# Single swaps in a helical minibinder against HyaE

## The starting design and how it sits

The target is the hydrogenase-1 expression protein HyaE from Sutterellaceae; the sequence modelled may be one domain of it.

Target sequence: MAVKLNAPTAELVRINVDEHPLFKRIWDDKTITRITDANAETVTKAQGLSALCIVDDPVMYKETLDMAVIGPELFNLFGGTLTAQGFTDPAFGRRIANTLGIRRLPAFAVFRFGEMMGAIEGLQDWDVYEAKLVEILTGETAQPKRKIVIGNA

The binder is a 90-residue minibinder built from helices.

Starting design: MEELSREERRRRLDEFLEKIRKILEKDEKEVLKGLEIVAKFASENFPLSIVRAVLKFTFKIRRKLRKGEKFSKEEEYERLRKRVYEIFDR

Folding the sequences together gives this model.
């Protein structure tokens, strides 16, 4: 007798990423590739600038839902400059992150011609995303503010 | 083997910069669309150091237009052009 997925608590909190409105709009967007282990290199080794949103299971990690809202907007910051852009299927995000040396999800990683230019690990406020992306893309530290202190961000 | 002479690389860069200058003379909608096109072209075709200069320029212009900030298109273009040739001439 297993606690099958028909246990009331487990079934009541499941999120079907194929039908959830936030994810469905991402999967329906033809400019965004739904990423699994089978096709990750179409983004990570694209012949130009590319970006990847990497997320974990949305039931266990609620910040994944926040990235489903924010991620498409992060792609828009590039203003059409990306040769490829992808959003991981949550079932594959941790494994892909491990391959890339990324520890904290959700994450946003930027590549050019197969080399990672940088990544933003963990959910951030919008202005932090903007500042970090400018640093990744231009190679210049914009600012001001303080850099993130290890262990106390 | 895809090898371009320095003269050919310079000519391609001149043509690219001229395209940007012409884009900046258009109205706001066309400027925003044109900057996307040239930034993507740069990201696919130029050395990283030049790409970074172009991206810094396109991000700055897009941000100013979005915020309604006034700026001199000529000054921004000349800053980009000067920086790009500094990188190329190294």
């Amino acid at each position: 007798m297993a606690v099958k997925l028909n246990a009331p608590t487990a079934e009541l909190v499941r999120i079907n990423v194929d039908e959830h409105p936030l994810f469905k709009r991402i999967w329906d967007d033809k400019t965004i590739t739904r990423i699994t282990d089978a096709n990750a290199e179409t983004v990570t080794k694209a012949q130009g600038l590319s970006a990847l949103c990497i997320v974990d299971d949305p039931v266990m990690y609620k910040e994944t839902l926040d990235m489903a809202v924010i991620g498409p907007e992060l792609f828009n910051l590039f203003g059409g400059t990306l040769t490829a852009q992808g959003f991981t299927d949550p079932a594959f995000g941790r494994r892909i992150a491990n391959t890339l040396g990324i520890r904290r999800l959700p994450a946003f990683a930027v590549f050019r011609f197969g080399e990672m230019m940088g990544a933003i690990e963990g959910l951030q406020d919008w202005d932090v995303y903007e500042a970090k992306l400018v640093e990744i893309l231009t190679g210049e530290t914009a600012q001001p503010k303080r850099k993130i202190v290890i262990g106390n961000a | 083997m895809e090898e371009l002479s320095r003269e050919e690389r310079r000519r391609r860069l001149d043509e690219f910069l001229e395209k940007i200058r012409k884009i900046l003379e258009k109205d706001e909608k066309e400027v925003l669309k044109g900057l996307e096109i040239v930034a993507k072209f740069a990201s696919e075709n130029f050395p990283l150091s030049i790409v970074r200069a172009v991206l810094k320029f396109t991000f700055k212009i897009r941000r100013k237009l979005r915020k309604g900030e006034k700026f001199s298109k000529e000054e921004e273009y000349e800053r980009l052009r000067k920086r790009v040739y500094e990188i190329f001439d190294r």

All structures and outcomes in this document are computed, not measured. Each reported effect on binding is a computational prediction based on the modelled interface, and no experiment has tested it.

In the starting model, helices 2 and 3 of the binder and the loop between them hold the target. On helix 2, E36 rests against the target's G79 and G80, while A39 and K40 cover T81. E44 hydrogen-bonds to the target's T83. The backbones of S43 and F46 both hydrogen-bond to the target's R112.

Helix 3 faces the target's stretch from I136 to E140. There R52 hydrogen-bonds to the backbone of I136 and L137, L55 and F59 lie against L137, and K56 forms a salt bridge with E140. Further along the helix, R62 hydrogen-bonds to the backbone of the target's N76 and L77.

Each mutant below is compared with the parent sequence, meaning the best design up to that point.

## R62Y

The R62Y mutant, altered on helix 3, ranks far lower than the starting design, which remains the parent sequence. In the parent, the side chain of R62 hydrogen-bonds to the backbone of the target's N76 and L77 and also lies against L77. With tyrosine, the model no longer settles on a reliable placement of the binder, so no new contacts can be read. Tyrosine is aromatic and uncharged, and probably does not replace what the long, charged arginine does here.

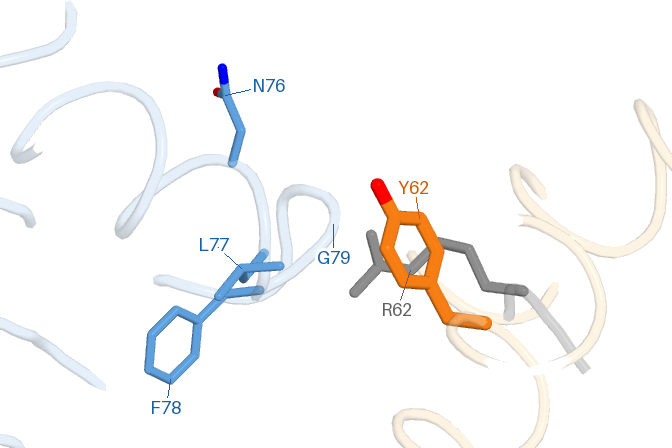
Close-up of R62Y, with the old side chain in gray, the new one in orange and the target's N76, L77, F78 and G79 in blue. Only one of the repeated predictions is pictured each time, with dashes for its possible hydrogen bonds; some don't hold up in repeat predictions, and the text doesn't count them.

## F57M

Swapping F57 for methionine, also on helix 3, ranks higher than the parent sequence, and F57M is carried forward. Neither the phenylalanine nor the methionine has a lasting contact with the target. The one recorded change is elsewhere: the binder's R66 now forms a salt bridge with the target's E130. Whether that bridge accounts for the improvement is not settled by this mutant alone.

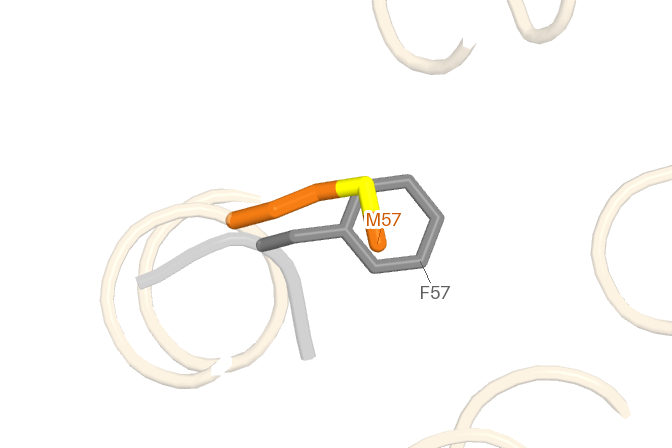
Close-up of F57M, with the old side chain in gray and the new one in orange; no target residue is close enough to be drawn.

## F59N

Predicted binding is strongly reduced by F59N, and the parent sequence stays as it was. F59 sits on helix 3 with its ring against the target's L137, a greasy partner. Asparagine is smaller and polar, and the model loses its confidence in how the two proteins fit together. The likely reason is that a polar side chain is a poor match for leucine.

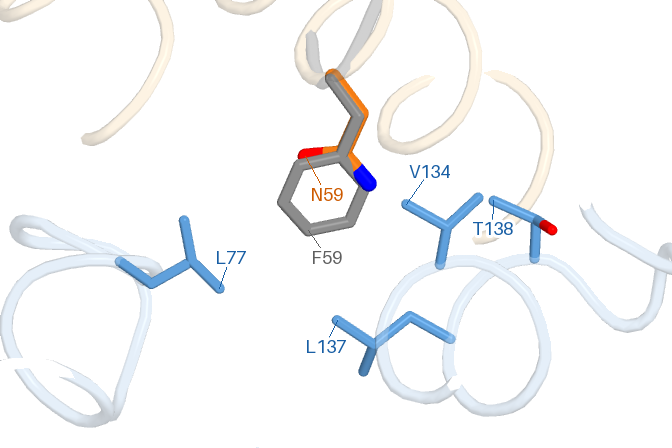
Close-up of F59N laid onto the earlier design's pose, with the old side chain in gray, the new one in orange and the target's L77, V134, L137 and T138 in blue.

## E44R

The E44R mutant ranks far lower, so it is set aside. E44 lies near the end of helix 2, where it hydrogen-bonds to the target's T83. Arginine reverses the charge and is longer, and no dependable arrangement of the complex is predicted with it. The loss probably reflects one or both of those differences, which this single swap cannot separate.

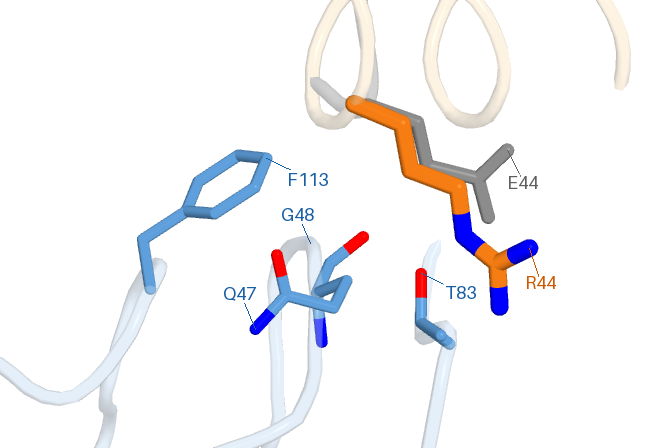
Close-up of E44R laid onto the earlier design's pose, with the old side chain in gray, the new one in orange and the target's Q47, G48, T83 and F113 in blue.

## S43Y

With S43Y on helix 2, predicted binding is again far worse, and the parent sequence is kept. S43 is a small residue lying against the target's L49, and its backbone hydrogen-bonds to R112. Once tyrosine takes its place, the predicted complex becomes unreliable. A backbone bond does not depend directly on the side chain, so the more likely problem is bulk: tyrosine is much larger than serine.

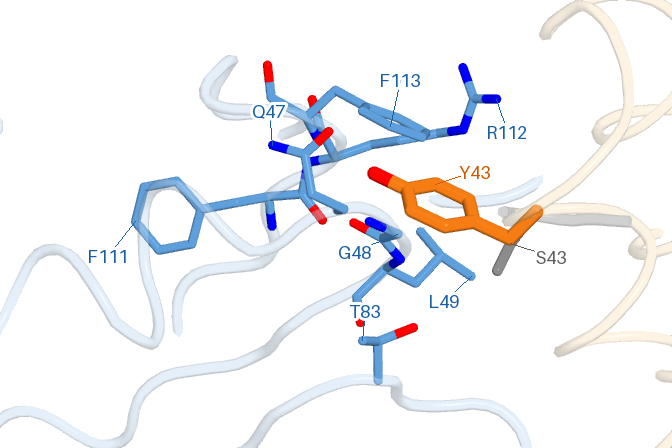
Close-up of S43Y laid onto the earlier design's pose, with the old side chain in gray, the new one in orange and the target's Q47, G48, L49, T83, F111, R112 and F113 in blue.

## R66H

Predicted binding is essentially unchanged by R66H, and the parent sequence is retained. In the parent, R66 on helix 3 holds the salt bridge with the target's E130 that appeared alongside F57M. Histidine makes no lasting contact with the target, so the bridge is gone at no clear cost. This suggests that the bridge contributes little, and it weakens the case for crediting it with the earlier gain.

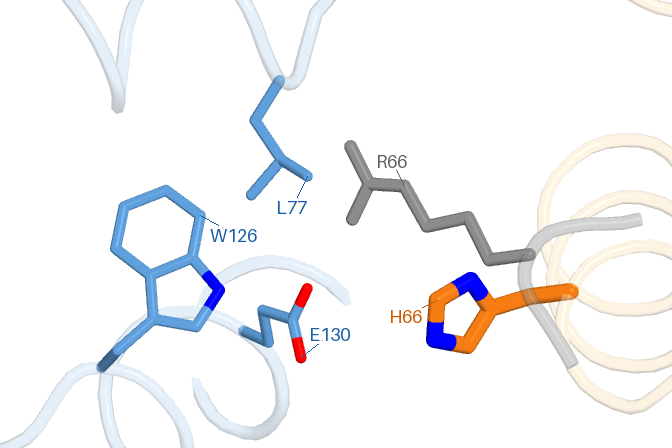
Close-up of R66H, with the old side chain in gray, the new one in orange and the target's L77, W126 and E130 in blue.

## L48S

The L48S mutant ranks far lower than the parent sequence and is not carried forward. L48, at the start of helix 3, only grazes the target's R112 and M117, yet with serine in its place the model cannot position the binder with confidence. Such a slight contact does not explain so large a drop. Serine is smaller and polar, so the swap may cost the binder greasy packing of its own, but the contacts do not show this.

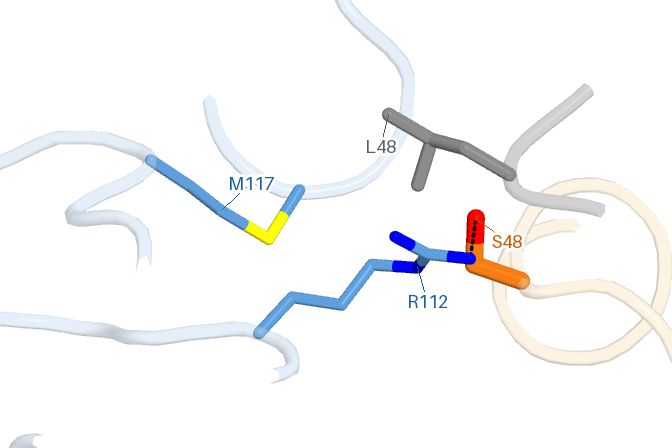
Close-up of L48S, with the old side chain in gray, the new one in orange and the target's R112 and M117 in blue.

## E36K

Swapping E36 for lysine on helix 2 makes predicted binding far worse, and the parent sequence stands. E36 covers the target's two glycines, G79 and G80, and its side chain hydrogen-bonds to the backbone of G80. Lysine carries the opposite charge, and the predicted placement of the binder falls apart with it. The acid's role at these glycines is probably one that lysine cannot fill.

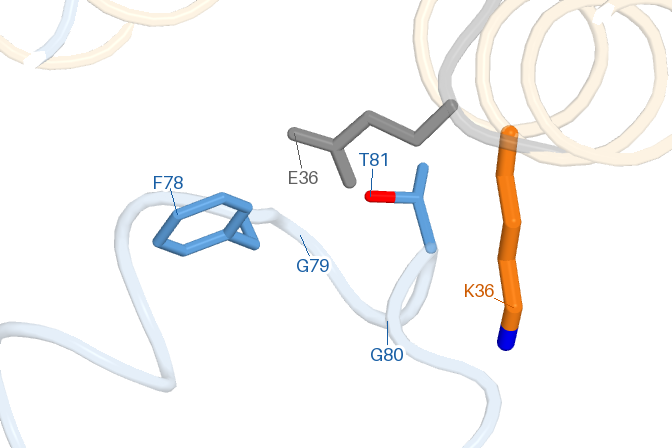
Close-up of E36K, with the old side chain in gray, the new one in orange and the target's F78, G79, G80 and T81 in blue.

## E36D

At the same position, E36D ranks higher than the parent sequence and replaces it, joining F57M. Aspartate is one carbon shorter than glutamate but keeps the negative charge. It also keeps the recorded contacts: it still covers the target's G79 and G80 and still hydrogen-bonds to the backbone of G80. Elsewhere, the binder's F59 now also touches the target's F78. Since the contacts of residue 36 itself are the same, they do not explain the gain; a better fit of the shorter acid is possible.

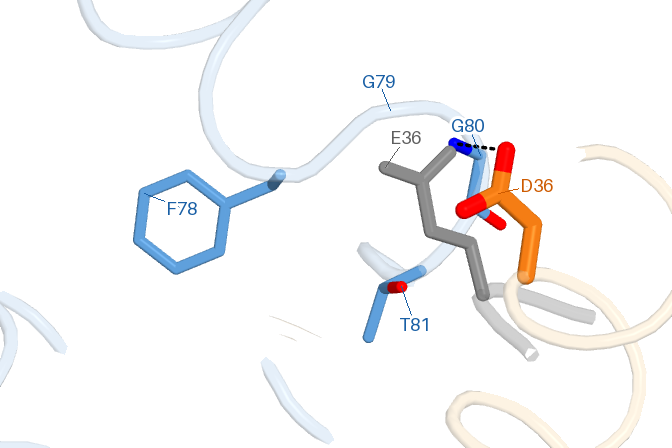
Close-up of E36D, with the old side chain in gray, the new one in orange and the target's F78, G79, G80 and T81 in blue.

## R62Y, in the newer parent

Tried again alongside F57M and E36D, R62Y still ranks far lower, and the parent sequence is unchanged. R62 now hydrogen-bonds to the backbone of the target's L77 alone, a smaller set of contacts than in the starting design. Even so, tyrosine leaves the complex without a trustworthy pose. The repeat suggests that the first result did not depend on the original residues at 36 and 57.

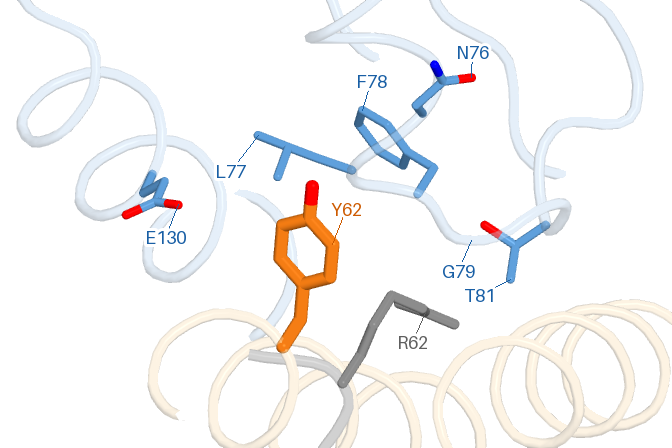
Close-up of R62Y in the newer parent, with the old side chain in gray, the new one in orange and the target's N76, L77, F78, G79, T81 and E130 in blue.

## K64L

The K64L mutant ranks about level with the parent sequence, which is kept. K64 is on helix 3 but has no lasting contact with the target, and neither does the leucine that replaces it. Trading a charged side chain for a greasy one here has little predicted effect, as might be expected away from the interface.

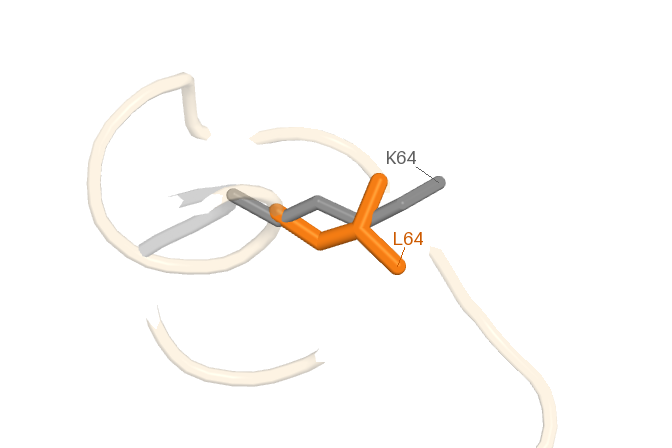
Close-up of K64L, with the old side chain in gray and the new one in orange; no target residue is close enough to be drawn.

## R62L

Leucine at position 62 fares no better than tyrosine: R62L ranks far lower, and the parent sequence remains. The hydrogen bond from R62 to the backbone of the target's L77 cannot be made by leucine, whose side chain is purely greasy. The model again fails to commit to a binding pose. Leucine and tyrosine differ in shape, but both lack arginine's positive charge, which is the likeliest common cause.

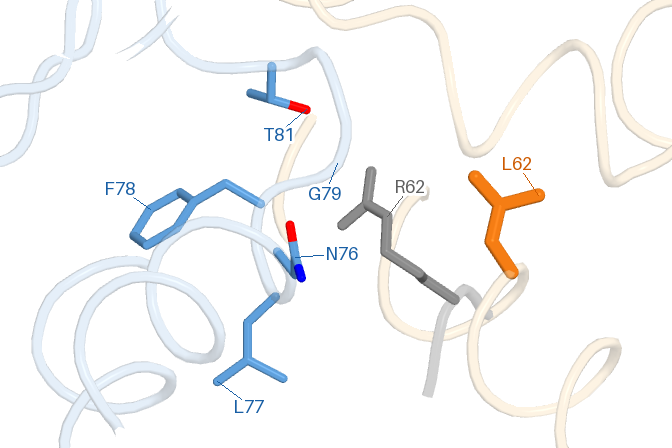
Close-up of R62L laid onto the earlier design's pose, with the old side chain in gray, the new one in orange and the target's N76, L77, F78, G79 and T81 in blue.

## R52Y

Predicted binding drops sharply with R52Y, so the swap is dropped. R52, on helix 3, is among the busiest residues in the interface. It hydrogen-bonds to the backbone of the target's I136 and L137 and lies against L137, T138 and G139. With tyrosine, how the binder docks is no longer predicted reliably. An uncharged ring probably cannot reproduce the arginine's several polar contacts.

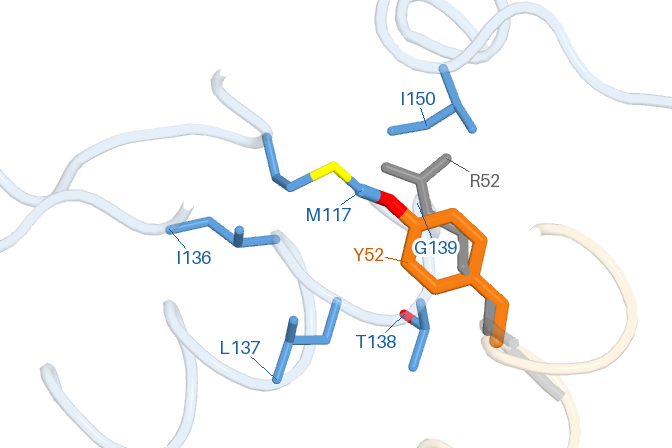
Close-up of R52Y, with the old side chain in gray, the new one in orange and the target's M117, I136, L137, T138, G139 and I150 in blue.

## D89N

The D89N mutant, altered near the end of helix 4, leaves predicted binding about the same, and the parent sequence is kept. Neither aspartate nor asparagine has a lasting contact with the target. The model does show a new hydrogen bond from the side chain of the binder's S43 to the backbone of the target's L49, but it brings no clear gain in rank.

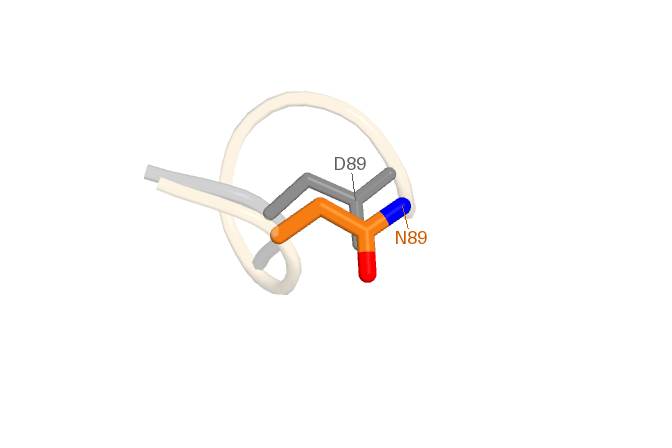
Close-up of D89N, with the old side chain in gray and the new one in orange; no target residue is close enough to be drawn.

## K56D

Swapping K56 for aspartate on helix 3 ranks far lower, and the parent sequence holds. K56 lies against the target's T138 and E140 and forms a salt bridge with E140. Aspartate still touches T138, but the bridge is lost, and so is the hydrogen bond from the binder's R52 to the backbone of L137. Placing a negative charge near the target's own acid probably causes repulsion where there was attraction.

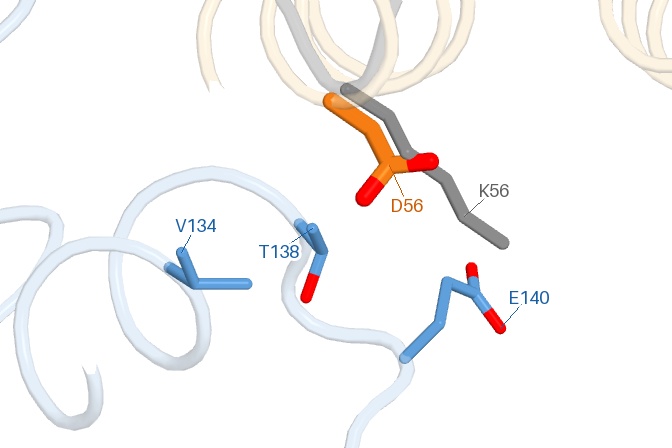
Close-up of K56D, with the old side chain in gray, the new one in orange and the target's V134, T138 and E140 in blue.

## F59I

The F59I mutant ranks higher than the parent sequence and is carried forward with F57M and E36D. F59 touches the target's L77, F78 and L137, whereas the smaller isoleucine keeps only L137. The binder's S43 gains a hydrogen bond to the backbone of L49, while R52 loses its contact with L137 and L55 its contact with L49. Fewer contacts with a better rank means the contact list does not explain the gain. Isoleucine does stay greasy, unlike the asparagine tried earlier, which plausibly suits L137.

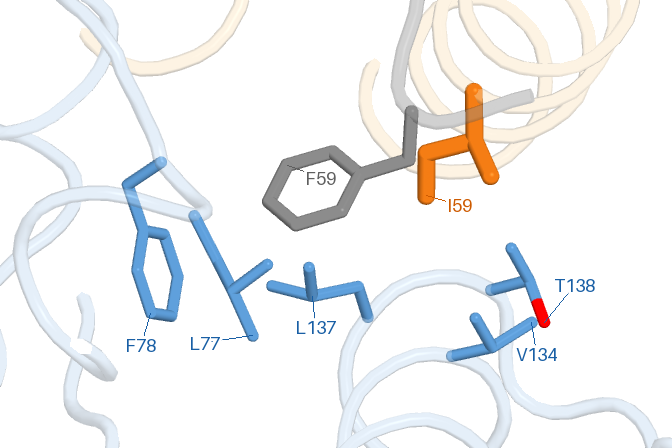
Close-up of F59I, with the old side chain in gray, the new one in orange and the target's L77, F78, V134, L137 and T138 in blue.

## V51D

With V51D on helix 3, predicted binding is far worse, and the parent sequence is unchanged. V51 makes only a marginal contact with the target's R112, and the mutant has no dependable predicted pose. Aspartate could in principle attract an arginine, yet no benefit appears. Its charge may be poorly tolerated where a greasy residue was, though the contacts alone do not explain the size of the loss.

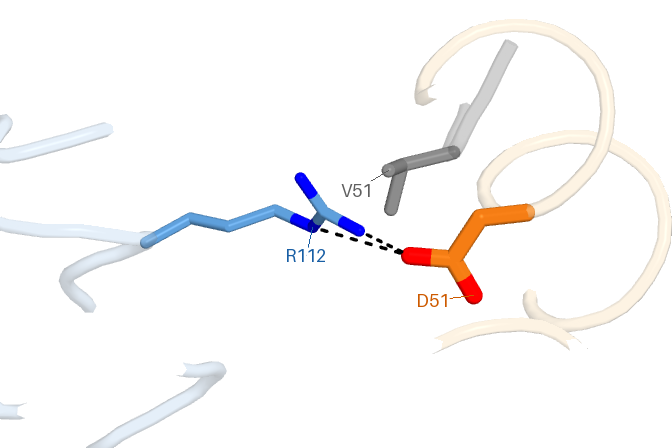
Close-up of V51D, with the old side chain in gray, the new one in orange and the target's R112 in blue.

## The final design

The best design carries E36D/F57M/F59I and ranks far higher than the starting design, with a confidently predicted interface.

Final design: MEELSREERRRRLDEFLEKIRKILEKDEKEVLKGLDIVAKFASENFPLSIVRAVLKMTIKIRRKLRKGEKFSKEEEYERLRKRVYEIFDR

In this model, D36 covers the target's G79, G80 and T81 and hydrogen-bonds to the backbone of G80. E44 keeps its bond to T83, K56 its salt bridge with E140, and I59 its contact with L137. R62, however, no longer shows a listed contact with the target.

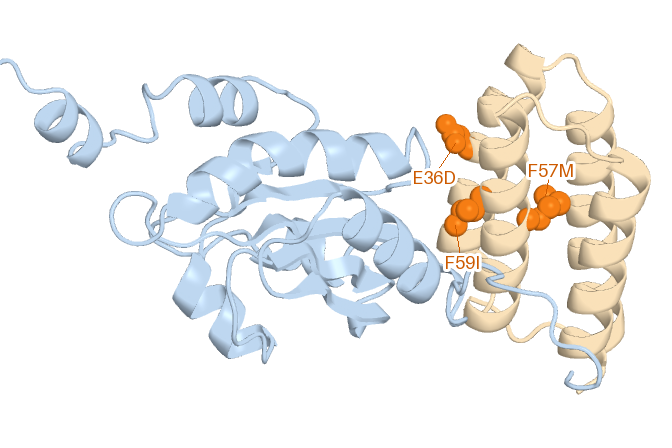
The whole final complex, with the target in pale blue, the binder in pale orange and the side chains that differ from the start as orange spheres.

## What this target wants from a binder

The predictions favor a binder that lays two helices across the site, each suited to a different part of it. Over the target's glycines at G79 and G80, they favor a short acid: at position 36 aspartate ranks above glutamate, and lysine ranks far below both. Nearby, an acid at 44 is favored over arginine beside T83, and position 43, beside L49 and R112, favors a small residue over tyrosine.

Along the target's I136 to E140 stretch, the predictions favor arginine at 52 over tyrosine, and a positive charge at 56 to pair with E140. Position 59, against L137, calls for a greasy side chain: isoleucine ranks above phenylalanine, and asparagine far below it. Arginine at 62 outranks both tyrosine and leucine, but those swaps were tried before F59I, and its contact is absent from the final model, so its importance there is less certain.

Greasy residues at 48 and 51 also seem worth keeping, although their slight contacts do not show why. Methionine at 57 is predicted to help without touching the target, for reasons that stay open. Positions 64, 66 and 89 tolerate the single changes tried, and the loss of the salt bridge from R66 to E130 at no clear cost suggests that an added charge pair need not improve the ranking. The main things to avoid, by these predictions, are reversed charges at 36, 44 and 56, bulk at 43, and polar or charged replacements for the greasy residues at 48, 51 and 59.